The target is a Rieske domain-containing protein from Actinomycetes.

Target sequence: MIGRRTGSDVLRPLGEHEVLVTAGGRHIVVPAACPHRGGRLRYGYVDEKRLRITCPLHFATFDLCTGERVAGPDCAALPVREAE

Starting minibinder sequence: HFNIEKEAKKLLEEAKKEAKKNGFEHLIDIYEDMGVEEIPEDEYEETLRKHIKFFKDAVSDPNLSKDRKEQIIRMQINFAKQLLKLLKKLKKKQ

All structures and binding effects described here were predicted by computation, and none is an experimental finding.

## Trial 1: Glu43 and Asp67

Given the mutations glutamate 43 to tyrosine and aspartate 67 to phenylalanine, the variant was expected to fall short of the starting design in binding. The binder's Glu43, on helix 2, had formed a salt bridge with target Arg37 and a hydrogen bond to target His58. Its Asp67, on helix 3, had only grazed target Gly7 and Ser8. The variant could not be placed reliably, perhaps because tyrosine cannot supply that salt bridge. The starting design remained the incumbent.

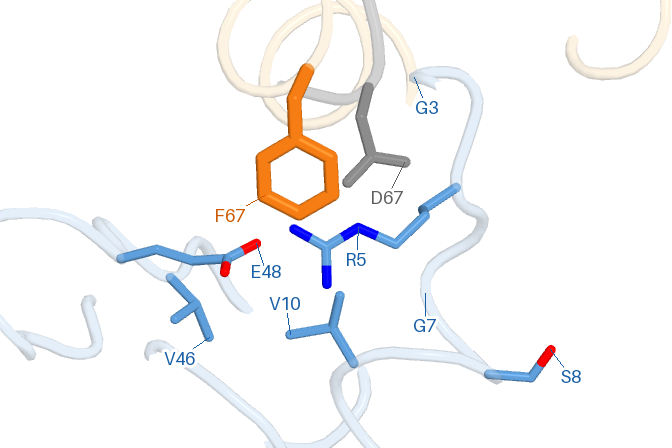
Aspartate 67 to phenylalanine, with the old side chain gray, the new one orange, and target residues including Gly7, Ser8 and Glu48 blue. In every panel, a dashed line is a polar contact in that particular model; the text goes by what most predictions agree on, which may be fewer bonds.

## Trial 2: Glu38

Modeling suggested that, upon mutation of glutamate 38 to leucine, the binder roughly retained its affinity. This loop glutamate had brushed target Arg37, whereas leucine lay against target Gly38 and Leu57. Elsewhere, binder Met75 lost contact with target Phe59, so gain and loss may have cancelled. The mutation was not kept.

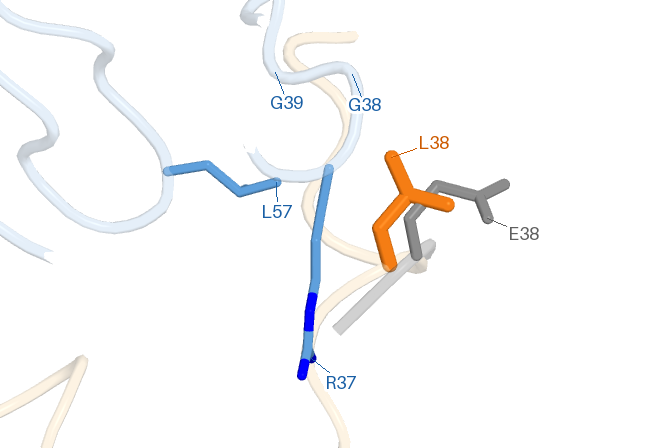
Glutamate 38 to leucine, with target Arg37, Gly38, Gly39 and Leu57.

## Trial 3: Asp33, Gly35 and Glu38

With aspartate 33 to valine, glycine 35 to alanine and glutamate 38 to serine, the predicted interaction lost much of its strength. These loop residues had made only glancing contacts around target Arg37, Arg40, Tyr43 and Leu57, yet the variant had no dependable binding mode and was dropped. Positions 33 and 35 flank binder Met34, whose backbone hydrogen-bonded to that of target Arg40, so a branched valine or the loss of a flexible glycine may have distorted this pairing.

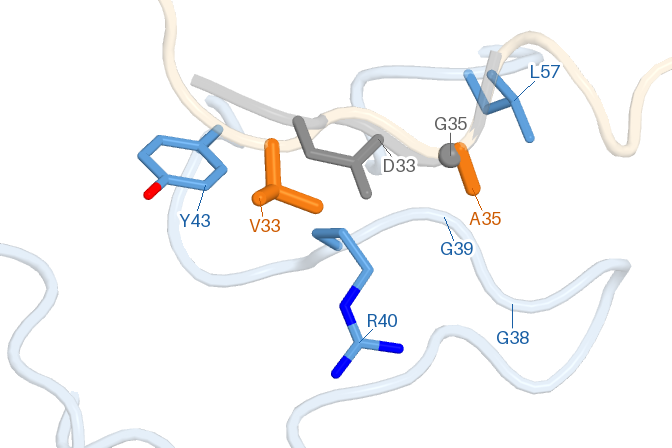
Aspartate 33 to valine and glycine 35 to alanine, overlaid on the incumbent's pose, with target Arg40, Tyr43 and Leu57.

## Trial 4: Glu43, Thr47 and His51

The variant carrying glutamate 43 to tyrosine, threonine 47 to tyrosine and histidine 51 to isoleucine was predicted to bind far less tightly than the incumbent. Along binder helix 2, Glu43 had held target Arg37 and His58, Thr47 had rested on target His58, and His51 had hydrogen-bonded to the backbone of target Pro56 while touching Phe59. Replacing this polar face probably removed too many anchors. No convincing complex emerged, and the incumbent stood.

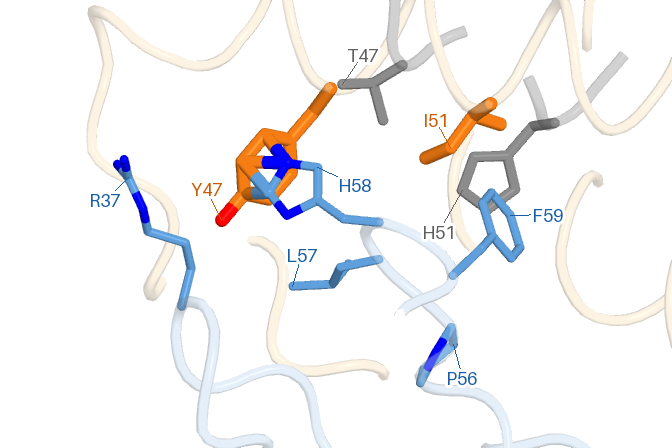
Threonine 47 to tyrosine and histidine 51 to isoleucine, with target Pro56, Leu57, His58 and Phe59.

## Trial 5: Pro40

The proline 40 to lysine variant behaved as an improved binder in the prediction and became the incumbent. The loop proline had leaned on target Arg37, while lysine put a like charge near that arginine, and binder Met75 lost its contact with target Phe59. These contacts do not explain the gain, although removing proline may have let the loop relax.

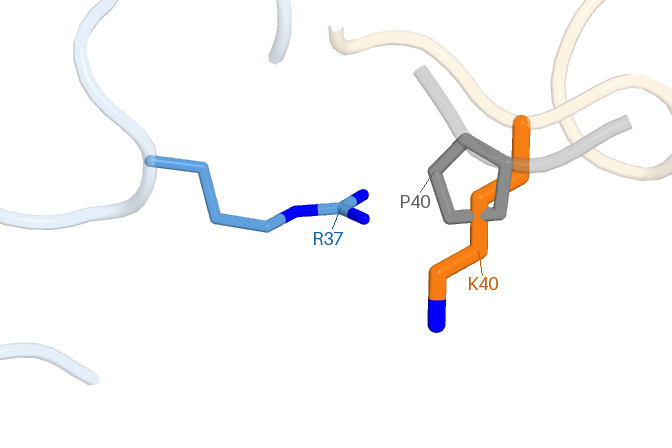
Proline 40 to lysine, beside target Arg37.

## Trial 6: Glu43 and Arg68

Were the binder to take on glutamate 43 to methionine and arginine 68 to methionine, the expected result would be a large loss of binding. Binder Arg68 had lain against target Tyr45, close to the like charge of target Lys49. Methionine would relieve that repulsion, but at position 43 it would forfeit the polar bonds to target Arg37 and His58, the likelier cause of the loss. The variant's placement was uncertain, and neither mutation was kept.

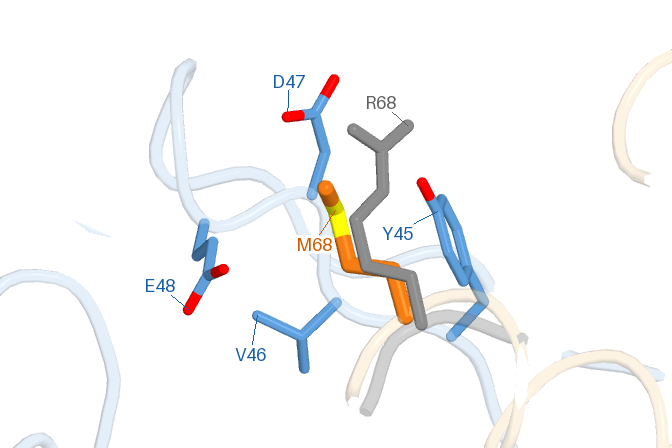
Arginine 68 to methionine, with target Tyr45, Val46, Asp47 and Glu48.

## Trial 7: Lys66 and Arg74

Given lysine 66 to glutamine and arginine 74 to asparagine, the variant was expected to fall far short of the incumbent. On binder helix 3, Lys66 had sat against the similarly charged target Arg4, and Arg74 had skimmed target Ser8 and Tyr43. Such marginal contacts do not explain why the variant lacked a well-defined pose. It was set aside.

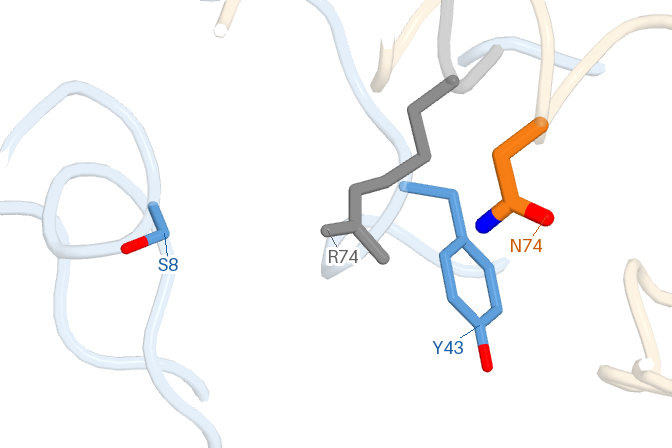
Arginine 74 to asparagine, with target Ser8 and Tyr43.

## Trial 8: Met34, Lys40 and Asn78

Modeling suggested that, with methionine 34 to leucine, lysine 40 to proline and asparagine 78 to leucine, the binder lost much of its affinity. Besides its backbone bond to target Arg40, binder Met34 had contacted target Tyr43 and Pro56, while binder Asn78 had no lasting partner. Restoring proline undid the earlier gain, but without a trustworthy complex the loss could not be apportioned. The incumbent was unchanged.

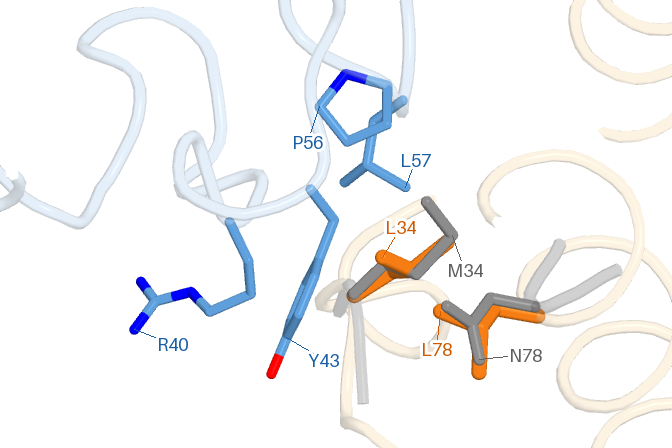
Methionine 34 to leucine and asparagine 78 to leucine, with target Arg40, Tyr43, Pro56 and Leu57.

## Trial 9: Lys40 and Glu43

With lysine 40 to leucine and glutamate 43 to leucine, the computed interaction was far weaker than the incumbent's. Both binder residues had faced target Arg37, one as a like charge and the other as a salt-bridge partner. Two leucines would offer that arginine no countercharge, which may be why no reliable pose was found. The pair was discarded.

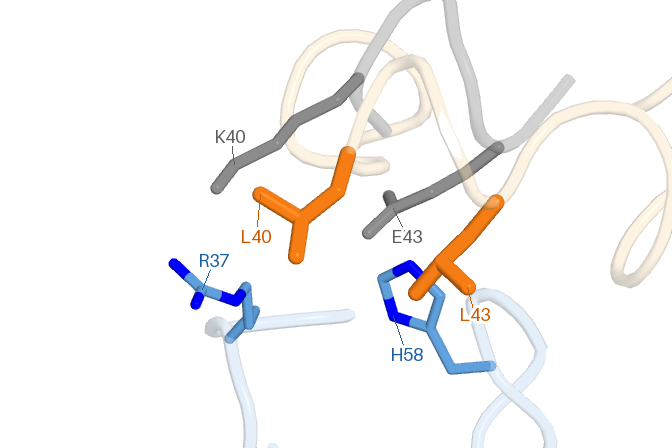
Lysine 40 to leucine and glutamate 43 to leucine, with target Arg37 and His58.

## Trial 10: Asp33, Lys50 and His51

The variant with aspartate 33 to tryptophan, lysine 50 to glutamine and histidine 51 to phenylalanine was predicted to bind much less tightly. Binder Lys50 and His51 had both touched target Phe59. Phenylalanine preserves a ring but cannot make histidine's hydrogen bond to target Pro56, although the bulky tryptophan in the loop near target Arg40 could also have been responsible. The variant could not be positioned with confidence and went no further.

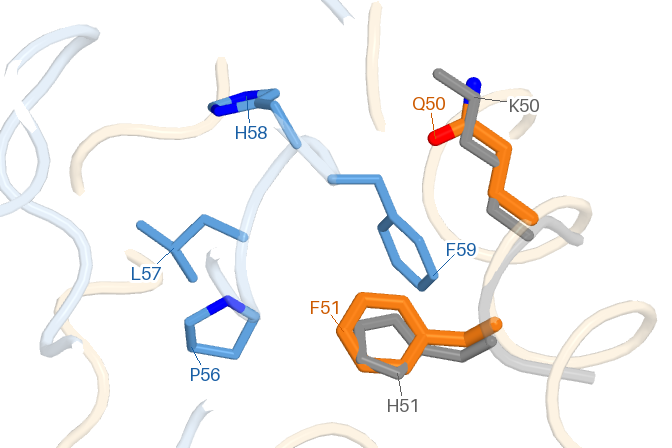
Histidine 51 to phenylalanine and lysine 50 to glutamine, with target Pro56 through Phe59.

## Trial 11: Glu38, Lys50 and Gln71

The variant combining glutamate 38 to aspartate, lysine 50 to glutamate and glutamine 71 to glutamate was modeled as a severely compromised binder. The binder's Glu38 had been peripheral, but its Lys50 had met target Phe59, and its Gln71 had nestled against target Gly7, Val10 and Tyr45. Carboxylates are costly to bury against such uncharged surfaces, a possible reason why no clear binding mode emerged. The incumbent stayed.

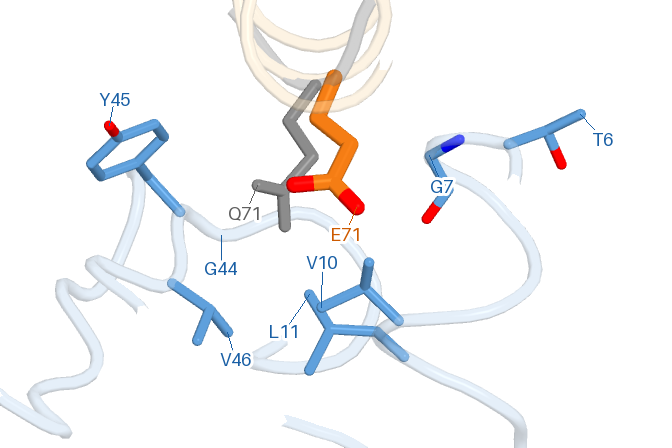
Glutamine 71 to glutamate, overlaid on the incumbent's pose, with target Gly7, Val10 and Tyr45.

## Trial 12: Met34 and Met75

Were the binder to take on methionine 34 to leucine and methionine 75 to tryptophan, the predicted result would be an improvement in binding. Binder Leu34 kept the backbone bond to target Arg40 and the contact with Pro56, though not with Tyr43. On helix 3, Met75 had covered target Gly44, Tyr45 and Pro56. Tryptophan covered these too, reached target Thr54 and Phe59, and hydrogen-bonded to the backbone of target Tyr43. Its broad ring and NH donor plausibly drove the gain, though it was not tested alone.

The pose also shifted. Binder His51 moved its hydrogen bond from the backbone of target Pro56 to that of Leu57, which binder Phe79 now touched, while binder Glu43 and Lys50 released target His58 and Phe59, respectively. Both mutations were carried forward.

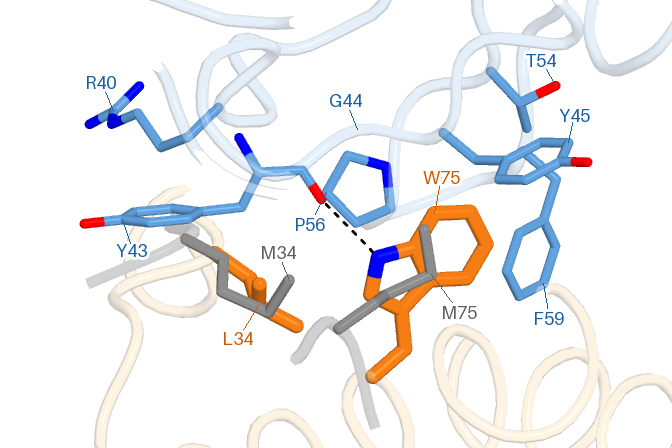
Methionine 75 to tryptophan and methionine 34 to leucine, with target Arg40, Tyr43, Tyr45, Pro56 and Phe59.

## Trial 13: Glu32, Val36 and Glu37

With glutamate 32 to tryptophan, valine 36 to lysine and glutamate 37 to arginine, the modeled interaction weakened sharply. Tryptophan lay on target Tyr43 as glutamate had, but Lys36 lost valine's light touch on target Leu57, and the binder's new Arg37 gave up a salt bridge to target Arg40. Binder Glu38 gained a contact with target Arg37. A more positive loop probably suited these target arginines poorly, and the mutations were dropped.

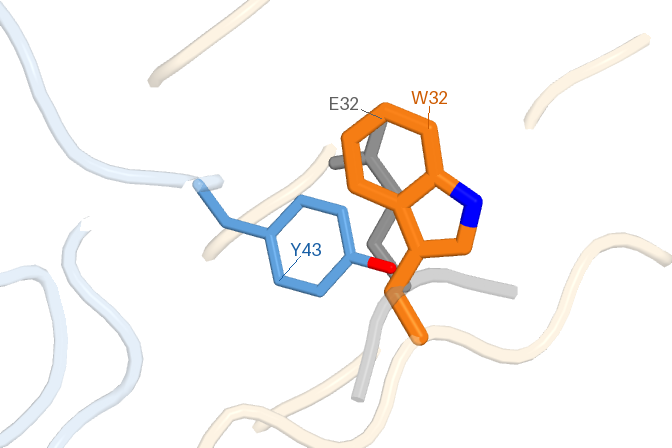
Glutamate 32 to tryptophan, beside target Tyr43.

## Trial 14: Phe54, Asp67 and Arg68

The variant bearing phenylalanine 54 to glutamine, aspartate 67 to lysine and arginine 68 to leucine was predicted to bind more tightly than the incumbent, and replaced it. Binder Asp67 had scarcely reached target Arg4, whereas lysine lay along target Tyr45 and formed a salt bridge with Glu48. Binder Gln54 and Leu68 preserved the contacts with target Phe59 and Tyr45, respectively, and binder Thr47 gained a hydrogen bond to target His58. The new charge pair is an attractive explanation, but no variant isolated it.

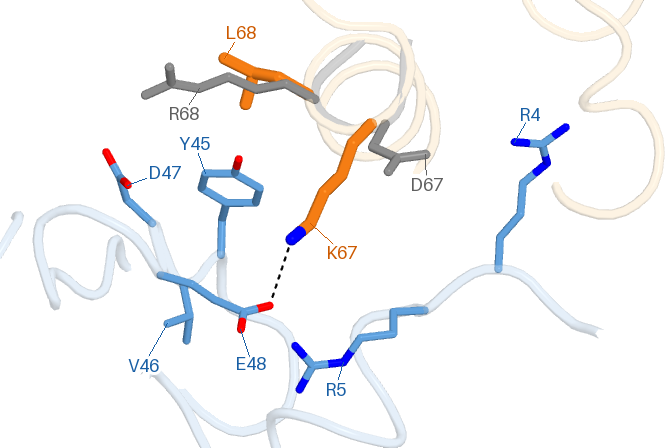
Aspartate 67 to lysine and arginine 68 to leucine, with target Arg4, Tyr45 and Glu48.

## Trial 15: Lys69, Phe79 and Lys88

The variant with lysine 69 to arginine, phenylalanine 79 to isoleucine and lysine 88 to glutamate behaved as an improved binder in the model. On helix 3, positions 69 and 88 had no persistent target contact before or after, and isoleucine touched target Leu57 more lightly than phenylalanine had. Meanwhile, binder Lys50 met target His58, and binder His51 regained its bond to target Pro56. The smaller side chain may have let helix 2 settle, though the cause is uncertain. All three mutations were kept.

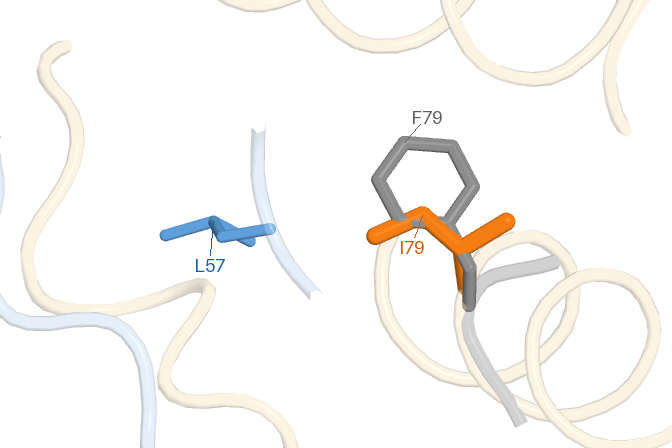
Phenylalanine 79 to isoleucine, beside target Leu57.

## Trial 16: Pro62

Were the binder to take on proline 62 to lysine, essentially no change in binding would be expected. Neither residue engaged the target from this loop position, which fits the neutral result. The incumbent kept its proline.

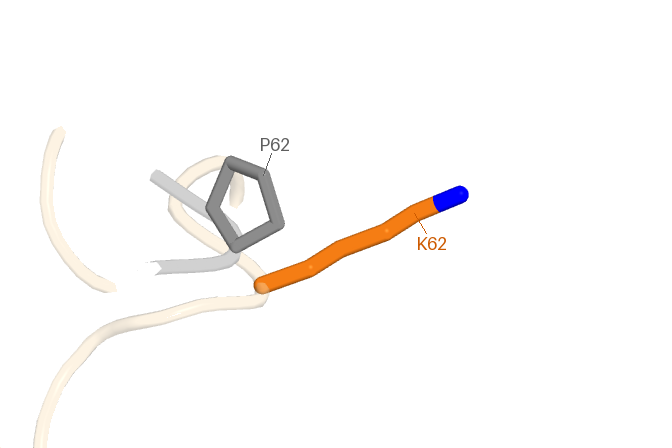
Proline 62 to lysine, with no target residue near enough to be drawn.

## Trial 17: Thr47, Leu68 and Glu70

Given threonine 47 to isoleucine, leucine 68 to arginine and glutamate 70 to glutamine, the variant was expected to fall short of the incumbent. Isoleucine still rested on target His58 but lacked the hydroxyl to hydrogen-bond with it. Binder Arg68 touched target Tyr45 as leucine had, and position 70 stayed out of the interface. The missing bond may explain the loss, though the restored arginine could have contributed. None was adopted.

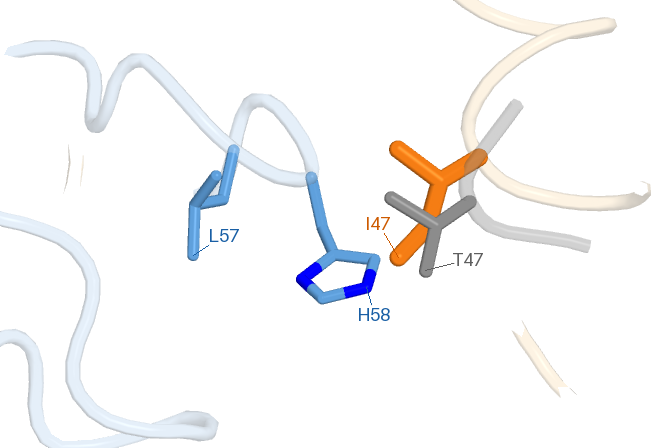
Threonine 47 to isoleucine, with target Leu57 and His58.

## Trial 18: Glu38 and Asp57

Modeling suggested that, upon glutamate 38 to leucine and aspartate 57 to glutamate, the binder lost affinity. Either residue at binder position 38 contacted target Gly38, and position 57, on helix 2, had no stable target partner, so the contacts leave the loss unexplained. Leucine alone had been neutral in trial 2, but that was before the pose shifted, so the blame cannot simply pass to Glu57. The incumbent held.

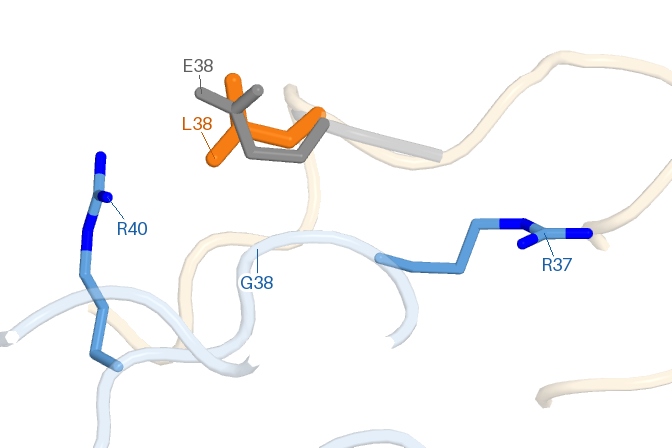
Glutamate 38 to leucine, with target Arg37, Gly38 and Arg40.

## The design and its target

The best design came from trial 15 and was predicted to bind far better than the start. It carried the new residues Leu34, Lys40, Gln54, Lys67, Leu68, Arg69, Trp75, Ile79 and Glu88.

Final sequence: HFNIEKEAKKLLEEAKKEAKKNGFEHLIDIYEDLGVEEIKEDEYEETLRKHIKQFKDAVSDPNLSKKLREQIIRWQINIAKQLLKLLEKLKKKQ

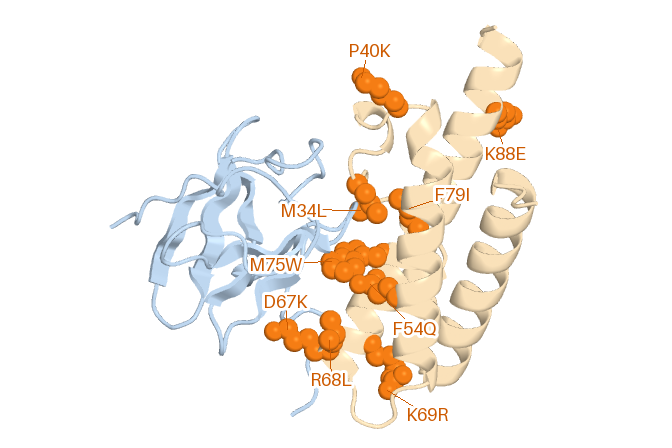
The whole final complex, with the target pale blue, the binder pale orange and side chains that differ from the start as orange spheres.

Most mutations came in groups, so the preferences of individual positions are inferred. The predictions favor a large aromatic hydrogen-bond donor at binder position 75, spanning target Tyr45, Pro56 and Phe59. Around target Tyr45 they favor a binder with aliphatic Leu68, neutral Gln71 and a long, positive Lys67 that reaches target Glu48. On helix 2 they favor polar partners: Glu43 for target Arg37, Thr47 for target His58, and His51 for the backbone of target Pro56 and Leu57. In the loop, they favor a hydrophobic residue 34 whose backbone pairs with target Arg40, and lysine over proline at position 40. They argue against hydrophobic replacements at binder positions 43, 47 and 51, against acids placed together at 50 and 71, and against positive charges at 36 and 37, near the target's arginines.